Designing a nanobody against ferredoxin:thioredoxin reductase

Target, ferredoxin:thioredoxin reductase from Methanosarcinales: MQFNNPLEEEFYEKSKKNAVQTGYRLNPDYDVVVIAVKGITNNKKEYGEWYCFCQKRTGDKEADKKIICPCAARNRDIEMRGSCRCGLYIK

Starting nanobody, numbered sequentially along the chain: QVQLAESGGGLVQAGGSLRLSCAASGRTSDFDFRGWFRQAPGKERDFVAGIIWYRDQWYYADSVKGRFTITRDNYKNTLYLQMDSLKPEDTAVYYCKGLEVNEGNLTYRRVWGQGTLVTVSS

Predicted starting complex, target first:
């Protein structure tokens, strides 16, 4: 899978590397991955950070750190339910 | 259970316009994403445009930015894709897709429409 947008490609490659390093996988459903990458990259462009697309920003930079992808709950959510909230990472 | 139905496809000359509709029926939730994908003959599916439904967060593929506009009608539970300045490269079957995230269980559910064909002639 490739993205023409450089920021999207950067994020996708980082996510693949993170999955390998943490013992997880990216979701094999490419449409789920495409939605997550584009949503998170749009947040990077608009708000300056790779905020998770499925979680609402509060506008407080310190509080919102927990929803920068990979979010604070990712590993727990994967271990408990098989995937993170946006579906990007799976066990 | 939510169902999606696309309409509005057809044949149009280059430079023309079309408006696609994606009507949702069944139970809708505080649903995060709805959007459009397209698949040209012999190519992989490609993202077009999407929204976070109850938030003012819109995003577009670079190839359609400035030409396509996504809008919603909450009363009709319908997503629209206004396509202006159409090019032959926009020829594809257009699919509406929704992601429903079940809060608290972190389960997601994908819903696809059947697709609507858009053909842009030179």
């Amino acid at each position: 899978m490739q993205f023409n947008n450089p920021l999207e490609e950067e994020f996708y490659e980082k996510s693949k590397k993170n999955a390998v390093q943490t013992g997880y996988r990216l979701n094999p459903d490419y449409d789920v991955v495409v939605i997550a990458v584009k949503g998170i990259t749009n947040n990077k462009k608009e708000y300056g950070e790779w905020y998770c697309f499925c979680q609402k920003r509060t506008g407080d930079k310190e509080a919102d750190k927990k929803i920068i992808c990979p979010c604070a709950a990712r590993n727990r959510d994967i271990e408990m339910r098989g995937s993170c909230r946006c579906g990007l990472y799976i066990k | 259970q939510v169902q999606l139905a696309e309409s509005g496809g057809g044949l149009v000359q280059a430079g023309g316009s079309l408006r696609l509709s994606c009507a949702a029926s069944g139970r809708t939730s505080d649903f995060d994403f709805r959007g459009w994908f397209r698949q040209a003959p012999g190519k992989e599916r490609d993202f077009v445009a999407g929204i976070i439904w109850y938030r003012d967060q819109w995003y577009y593929a670079d190839s359609v930015k400035g030409r396509f506009t996504i809008t919603r009608d909450n009363y009709k539970n319908t997503l629209y894709l206004q396509m202006d300045s159409l090019k032959p490269e926009d020829t594809a079957v257009y699919y509406c897709k929704g992601l429903e995230v079940n809060e608290g269980n972190l389960t997601y559910r994908r819903v696809w429409g059947q697709g609507t064909l858009v053909t842009v002639s030179s």

All structures and binding outcomes here are computed predictions, not measurements.

1. What does the nanobody mutation F33V, in CDR1, do? It scores below the starting design. F33 rests against the target's I35, and with valine the complex cannot be modelled reliably. With the rest of the binder unchanged, the smaller side chain may leave that hydrophobic contact underfilled.

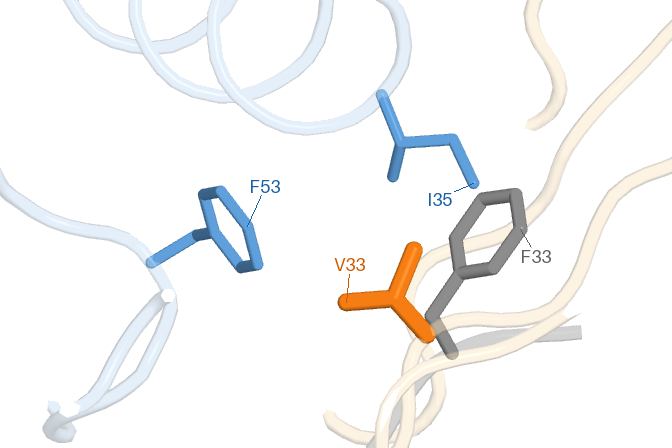
F33V near target I35 and F53, with the old side chain in gray, the new one in orange and target residues in blue. Throughout, dashed lines are the polar contacts of just the one model drawn; the text goes by what most predictions agree on, which may be fewer bonds.

2. How does F33Y fare at the same position? It ranks worse, and its binding mode is uncertain. Tyrosine retains the ring that meets target I35, so the added hydroxyl may be hard to accommodate in these nonpolar surroundings.

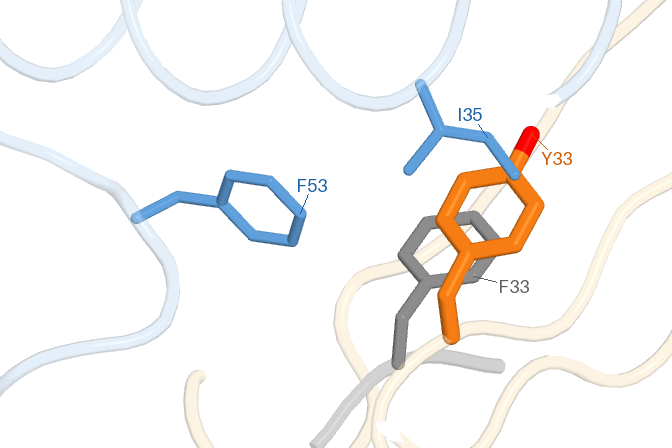
F33Y beside target I35 and F53.

3. What happens when D32Y and F33M in CDR1 join L106Q in CDR3? The result is a large predicted loss, with no dependable pose. Beforehand, binder D32 has no stable partner, F33 touches target I35, and L106 lies against target D77, R81 and R85. Two hydrophobic contact residues change at once, and their effects cannot be separated.

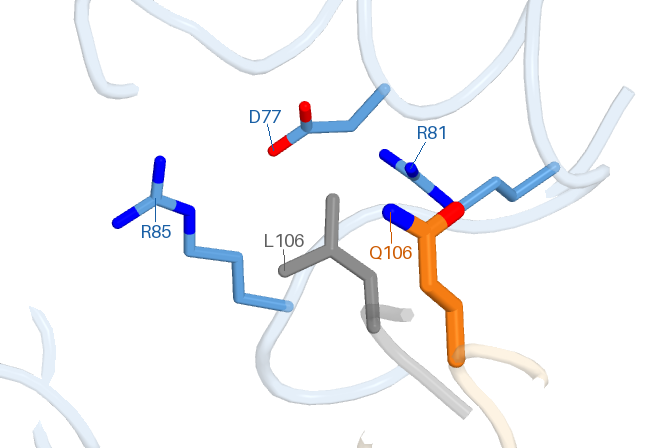
L106Q overlaid on the earlier pose, with target D77, R81 and R85.

4. Where does L99G, in CDR3, rank? It ranks far worse. L99 also contacts target I35, and the glycine variant cannot be placed with confidence. Removing the side chain probably leaves a gap and may loosen the loop.

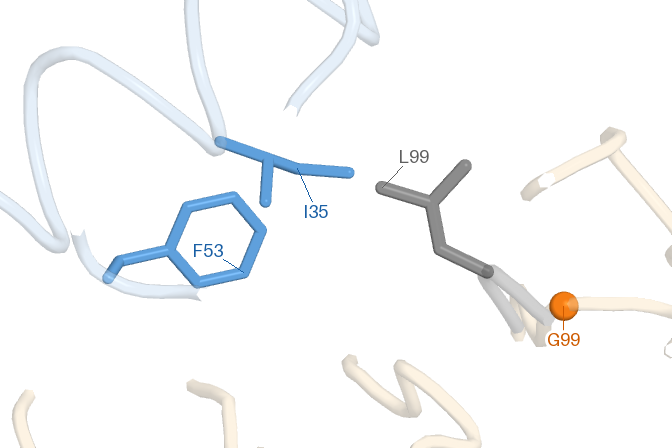
L99G overlaid on the earlier pose, near target I35 and F53.

5. What comes of Q57N in CDR2 with G104P and Y108F in CDR3? The variant scores below the start and has no clear pose. Binder Q57 only grazes target N43 and Y47, as G104 does target R81, whereas Y108 hydrogen-bonds to target N27 and touches V32 and G87. Phenylalanine cannot make that bond and proline restricts the backbone, so either could contribute.

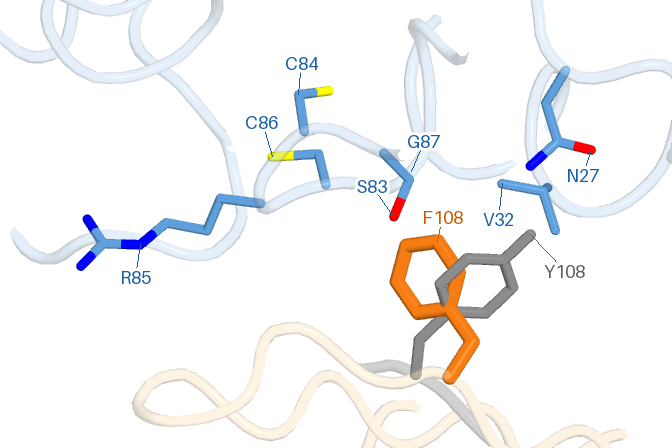
Y108F with target N27, V32 and S83 through G87.

6. How do F33V, I52Y and R110S, one in each CDR, perform together? They give a predicted gain, and this variant becomes the working design. The pose shifts, with V33 still against target I35. Where I52 touches only target F53, Y52 also reaches I35 and C86 and hydrogen-bonds to the C86 backbone. S110 replaces arginine's salt bridge to target D29 with a hydrogen bond, while binder K97 gains a salt bridge there. No single mutation can be credited, but F33V, a loss alone, is tolerated in this company.

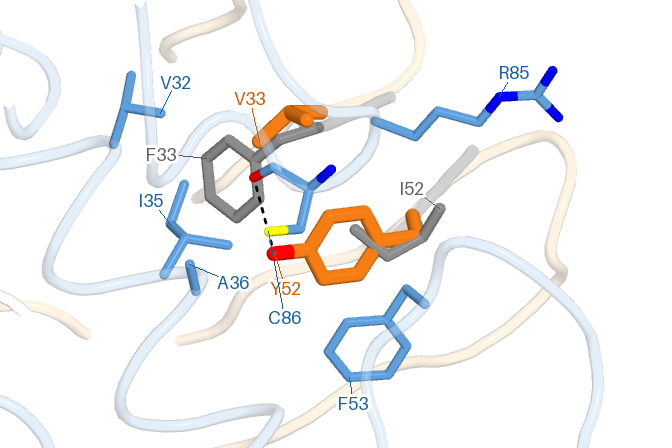
I52Y and F33V near target I35, F53 and C86, with the old binder overlaid on the new pose.

7. What is the effect of R55E, a charge reversal in CDR2? It ranks worse than the working design. R55 sits near the positive target R85, but it also hydrogen-bonds to the target backbone at F53 and C54. Glutamate merely brushes F53. Those bonds seem to be worth more than relief from charge repulsion.

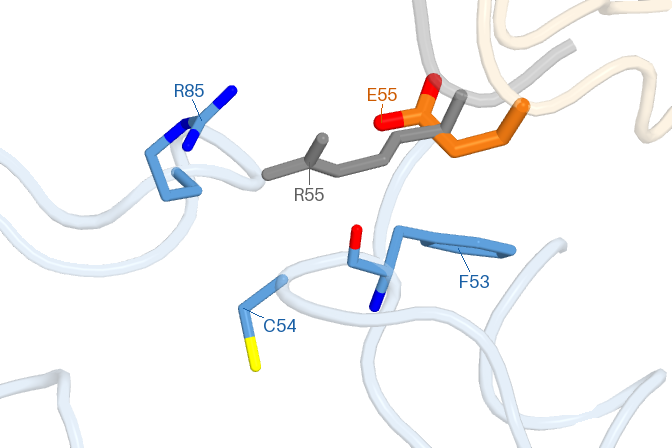
R55E with target F53, C54 and R85.

8. What does L99Y do in CDR3? It scores far above the working design and is carried forward. In the shifted pose, leucine touches target V32. Tyrosine keeps that contact, adds target G87 and hydrogen-bonds to target N27 and S83, while binder Y108 trades target N27 and P28 for G82. The site appears to suit a flat, nonpolar ring tipped with a hydroxyl.

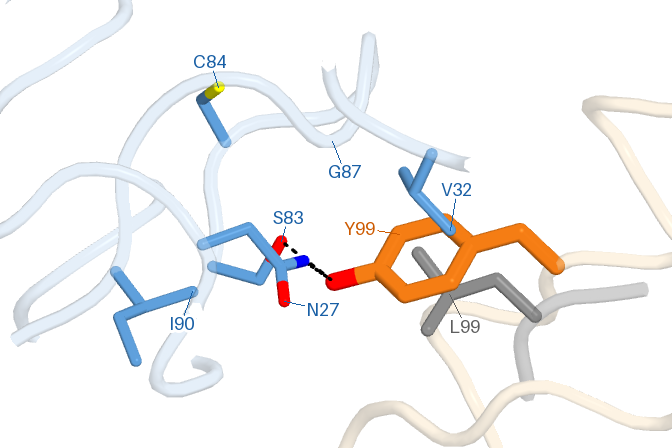
L99Y among target N27, V32, S83 and G87.

9. How do R55A and Y59N in CDR2 fare with Y99R in CDR3? They bring a large predicted loss. A55 touches target C54 but loses arginine's backbone bonds. N59 still meets target G39 and N42, giving up K38 and a bond to the I35 backbone. R99 retains target V32 and S83 and bonds to the R85 backbone, but loses N27 and G87. All three sites shed contacts, so the cost may be shared.

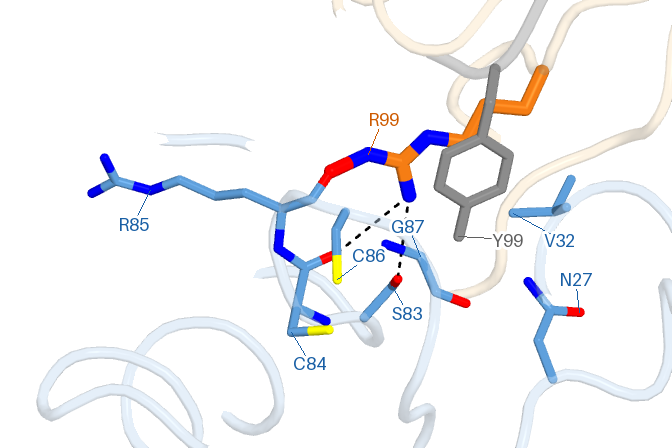
Y99R with target N27, V32, S83, R85 and G87.

10. What follows from V101R in CDR3? This mutation ranks worse. Valine lies against target R81 and R85. Arginine adds contacts with target S83 and C84, including a bond to the S83 backbone, but puts a positive charge near both target arginines. Repulsion plausibly outweighs the extra contact.

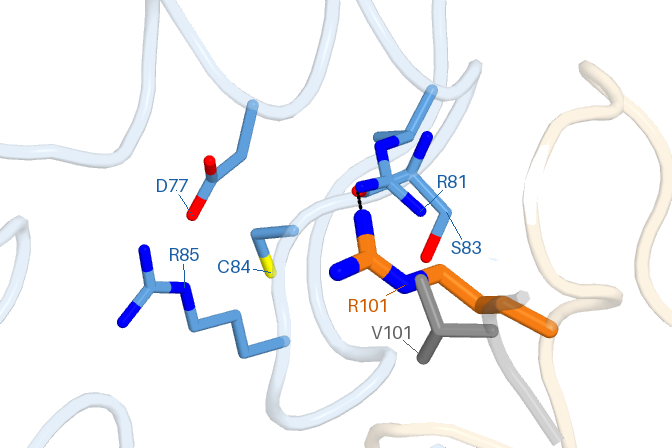
V101R near target R81, S83, C84 and R85.

11. Where does G35D in CDR1 rank when paired with the CDR2 reversion Y52I? The pair ranks far worse, and its docking is unresolved. Isoleucine removes the ring that spans target I35, F53 and C86, along with its hydrogen bond. Binder G35 just reaches target I35, so aspartate would put charge beside a hydrophobic residue. Either mutation could be responsible.

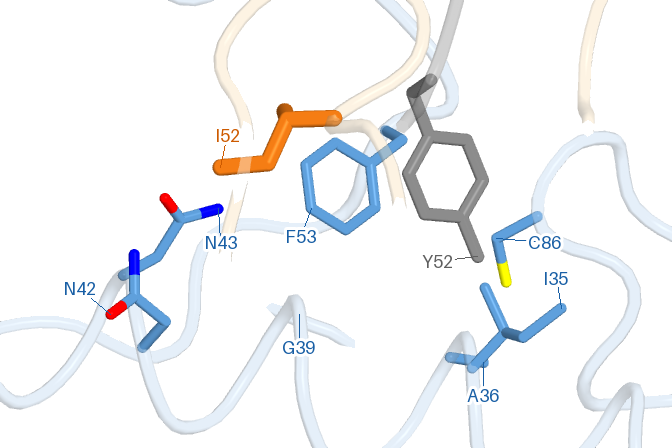
Y52I overlaid on the earlier pose, with target I35, F53 and C86.

12. What about Y52V with Q57L, both in CDR2? The outcome is a predicted loss. L57 touches target F53 just as glutamine does, while V52 keeps F53 but loses target I35 and C86. New contacts elsewhere, including binder F31 with target R85, do not compensate. The contacts point toward the missing tyrosine, though this variant does not isolate it.

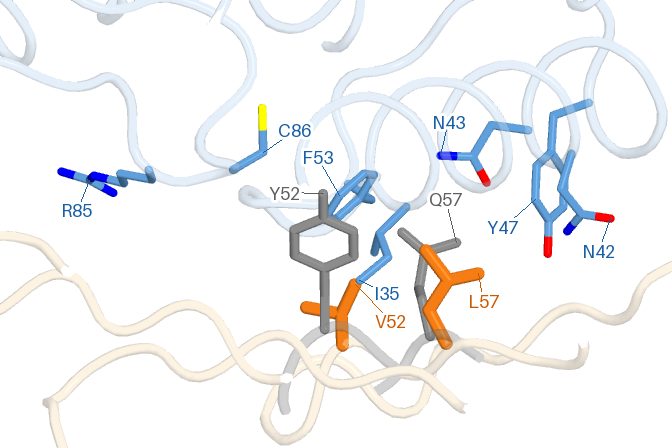
Q57L and Y52V with target I35, F53, R85 and C86.

13. How does Y52M in CDR2 do alongside K97R and V101M in CDR3? The combination scores far below the working design. R97 forms salt bridges with both target D29 and D31, where lysine bridges only to D29. However, M52 retains only target F53, and M101 loses target R85 and scarcely reaches R81. The lost contacts may outweigh the added salt bridge.

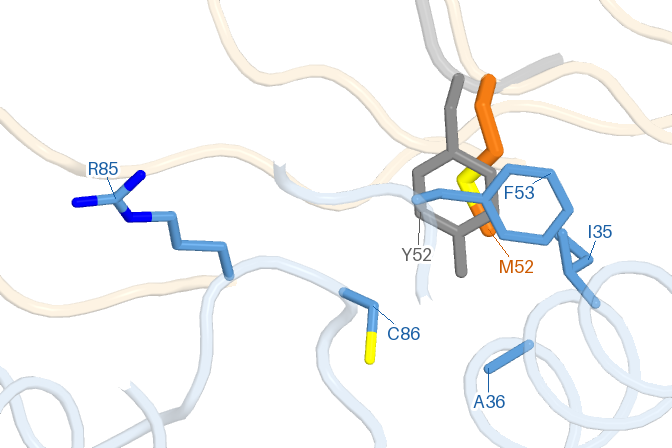
Y52M near target I35, F53, R85 and C86.

14. What results from G35K, R55L and Y108E, spread across the CDRs? The predicted loss is large, and no reliable complex emerges. Lysine adds bulk and charge where glycine skims target I35. Leucine cannot reproduce R55's bonds to the target backbone, and glutamate replaces a ring lying against target G82, S83 and I90. Each is a plausible cause.

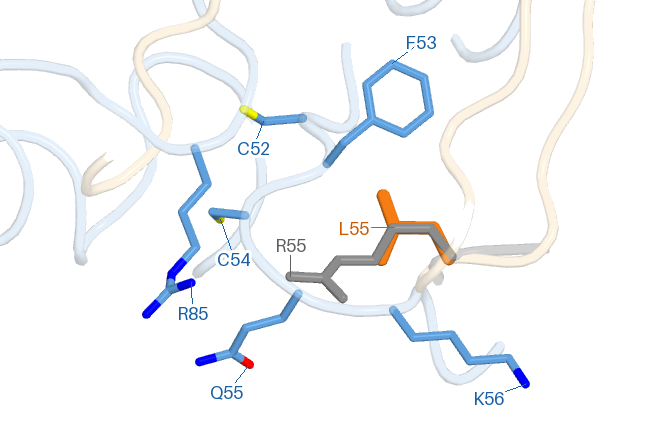
R55L overlaid on the earlier pose, with target C52 through K56 and R85.

15. How does Y59H in CDR2 combine with Y99W and S110N in CDR3? The variant ranks far worse, with a pose too uncertain to interpret. In the working design, Y59 lies along the target helix at K38, G39 and N42, Y99 bonds to target N27 and S83, and S110 bonds to target D29. Tryptophan is bulkier than tyrosine and lacks its hydroxyl, making it one suspect among the three.

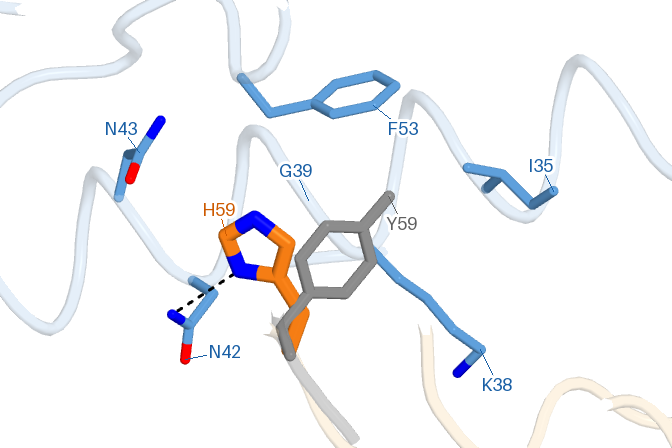
Y59H beside target I35, K38, G39 and N42.

16. What happens with Y99W and Y108L, both in CDR3? They score far below the working design, again without a trustworthy pose. Leucine takes away the ring facing target G82, S83 and I90. Both variants containing W99 fare badly, which suggests that it fits poorly between target N27 and S83, although neither tests it alone.

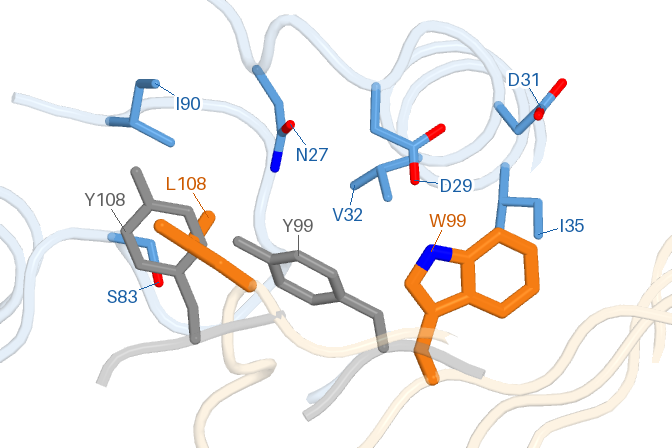
Y99W and Y108L with target N27, V32, S83 and I90.

17. Where do Y59H in CDR2 and Y108H in CDR3 rank together? They rank better, and both enter the working design. H59 keeps tyrosine's contacts, adds a hydrogen bond to the backbone of target G39 and packs against target I35 and F53. H108 still meets target G82, S83 and I90, and binder Q57 now bonds to the target F53 backbone. The compact polar ring at 59 may fit the helix more closely, but the gain belongs to the pair.

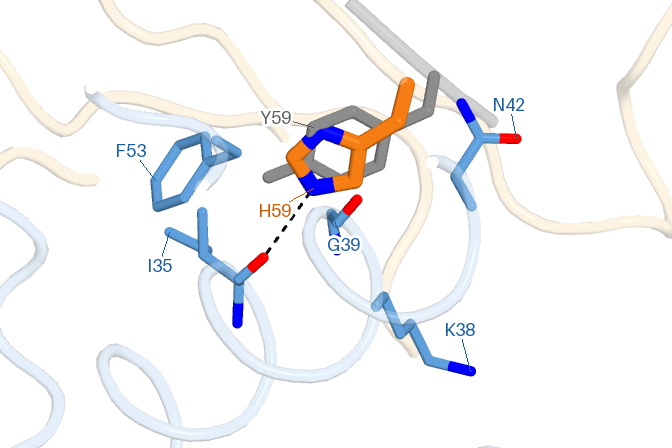
Y59H with target I35, K38, G39, N42 and F53.

18. What do K97F and T107I do in CDR3? They produce a predicted loss. F97 lies against target D31, V32 and I35 but gives up lysine's salt bridge to D29. T107 only grazes target R81, and isoleucine finds no lasting partner. Losing a positive charge beside the target's aspartates is the likelier explanation, though it is not isolated.

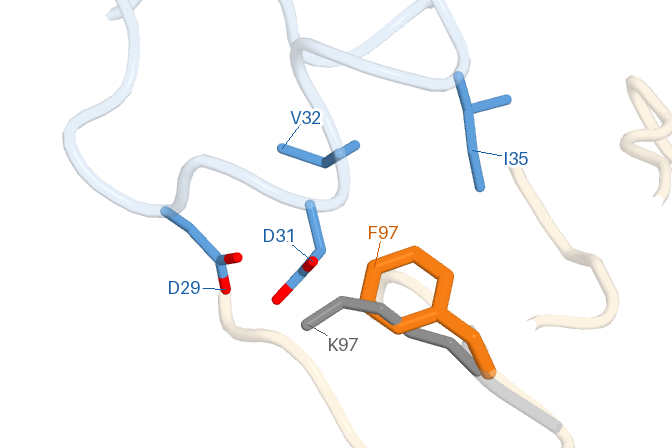
K97F near target D29, D31, V32 and I35.

The best design is variant 17, which carries F33V, I52Y, Y59H, L99Y, Y108H and R110S. It ranks far better than the start and has a confidently predicted interface.

Final sequence: QVQLAESGGGLVQAGGSLRLSCAASGRTSDFDVRGWFRQAPGKERDFVAGIYWYRDQWHYADSVKGRFTITRDNYKNTLYLQMDSLKPEDTAVYYCKGYEVNEGNLTHRSVWGQGTLVTVSS

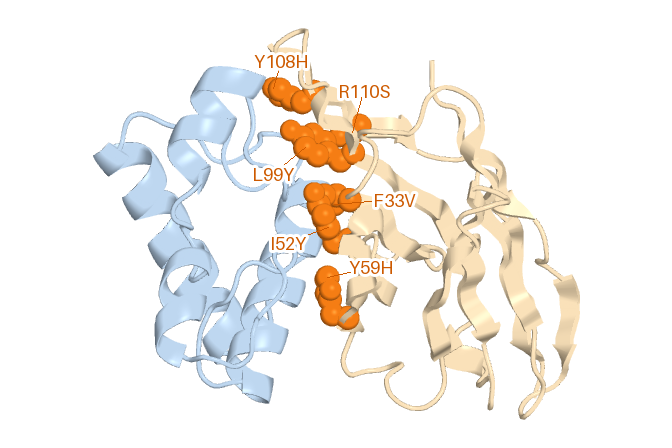
The final complex, with the target in pale blue, the binder in pale orange and side chains that differ from the start as orange spheres.

The predictions favor rings that both pack and hydrogen-bond. The clearest case is binder Y99, which covers target V32 and links N27 and S83. Combined mutations also support binder Y52 beside target F53, H59 along the target helix from I35 to N42, and H108 against target G82, S83 and I90. Nonpolar V33 and framework residues F37 and F47 of the binder cover target I35.

The favored charges complement their surroundings: binder K97 and R45 pair with target D29 and D31, and binder E103 pairs with target R81. Small, neutral V101 suits that same basic part of the target, while binder R55 appears useful for its bonding to the target backbone.

The predictions argue against glycine at binder position 99, a negative charge at 55 and a positive charge at 101. Less directly, they disfavor tryptophan or arginine at 99, aliphatic replacements for Y52, charged residues at 35 and removal of the charge at 97.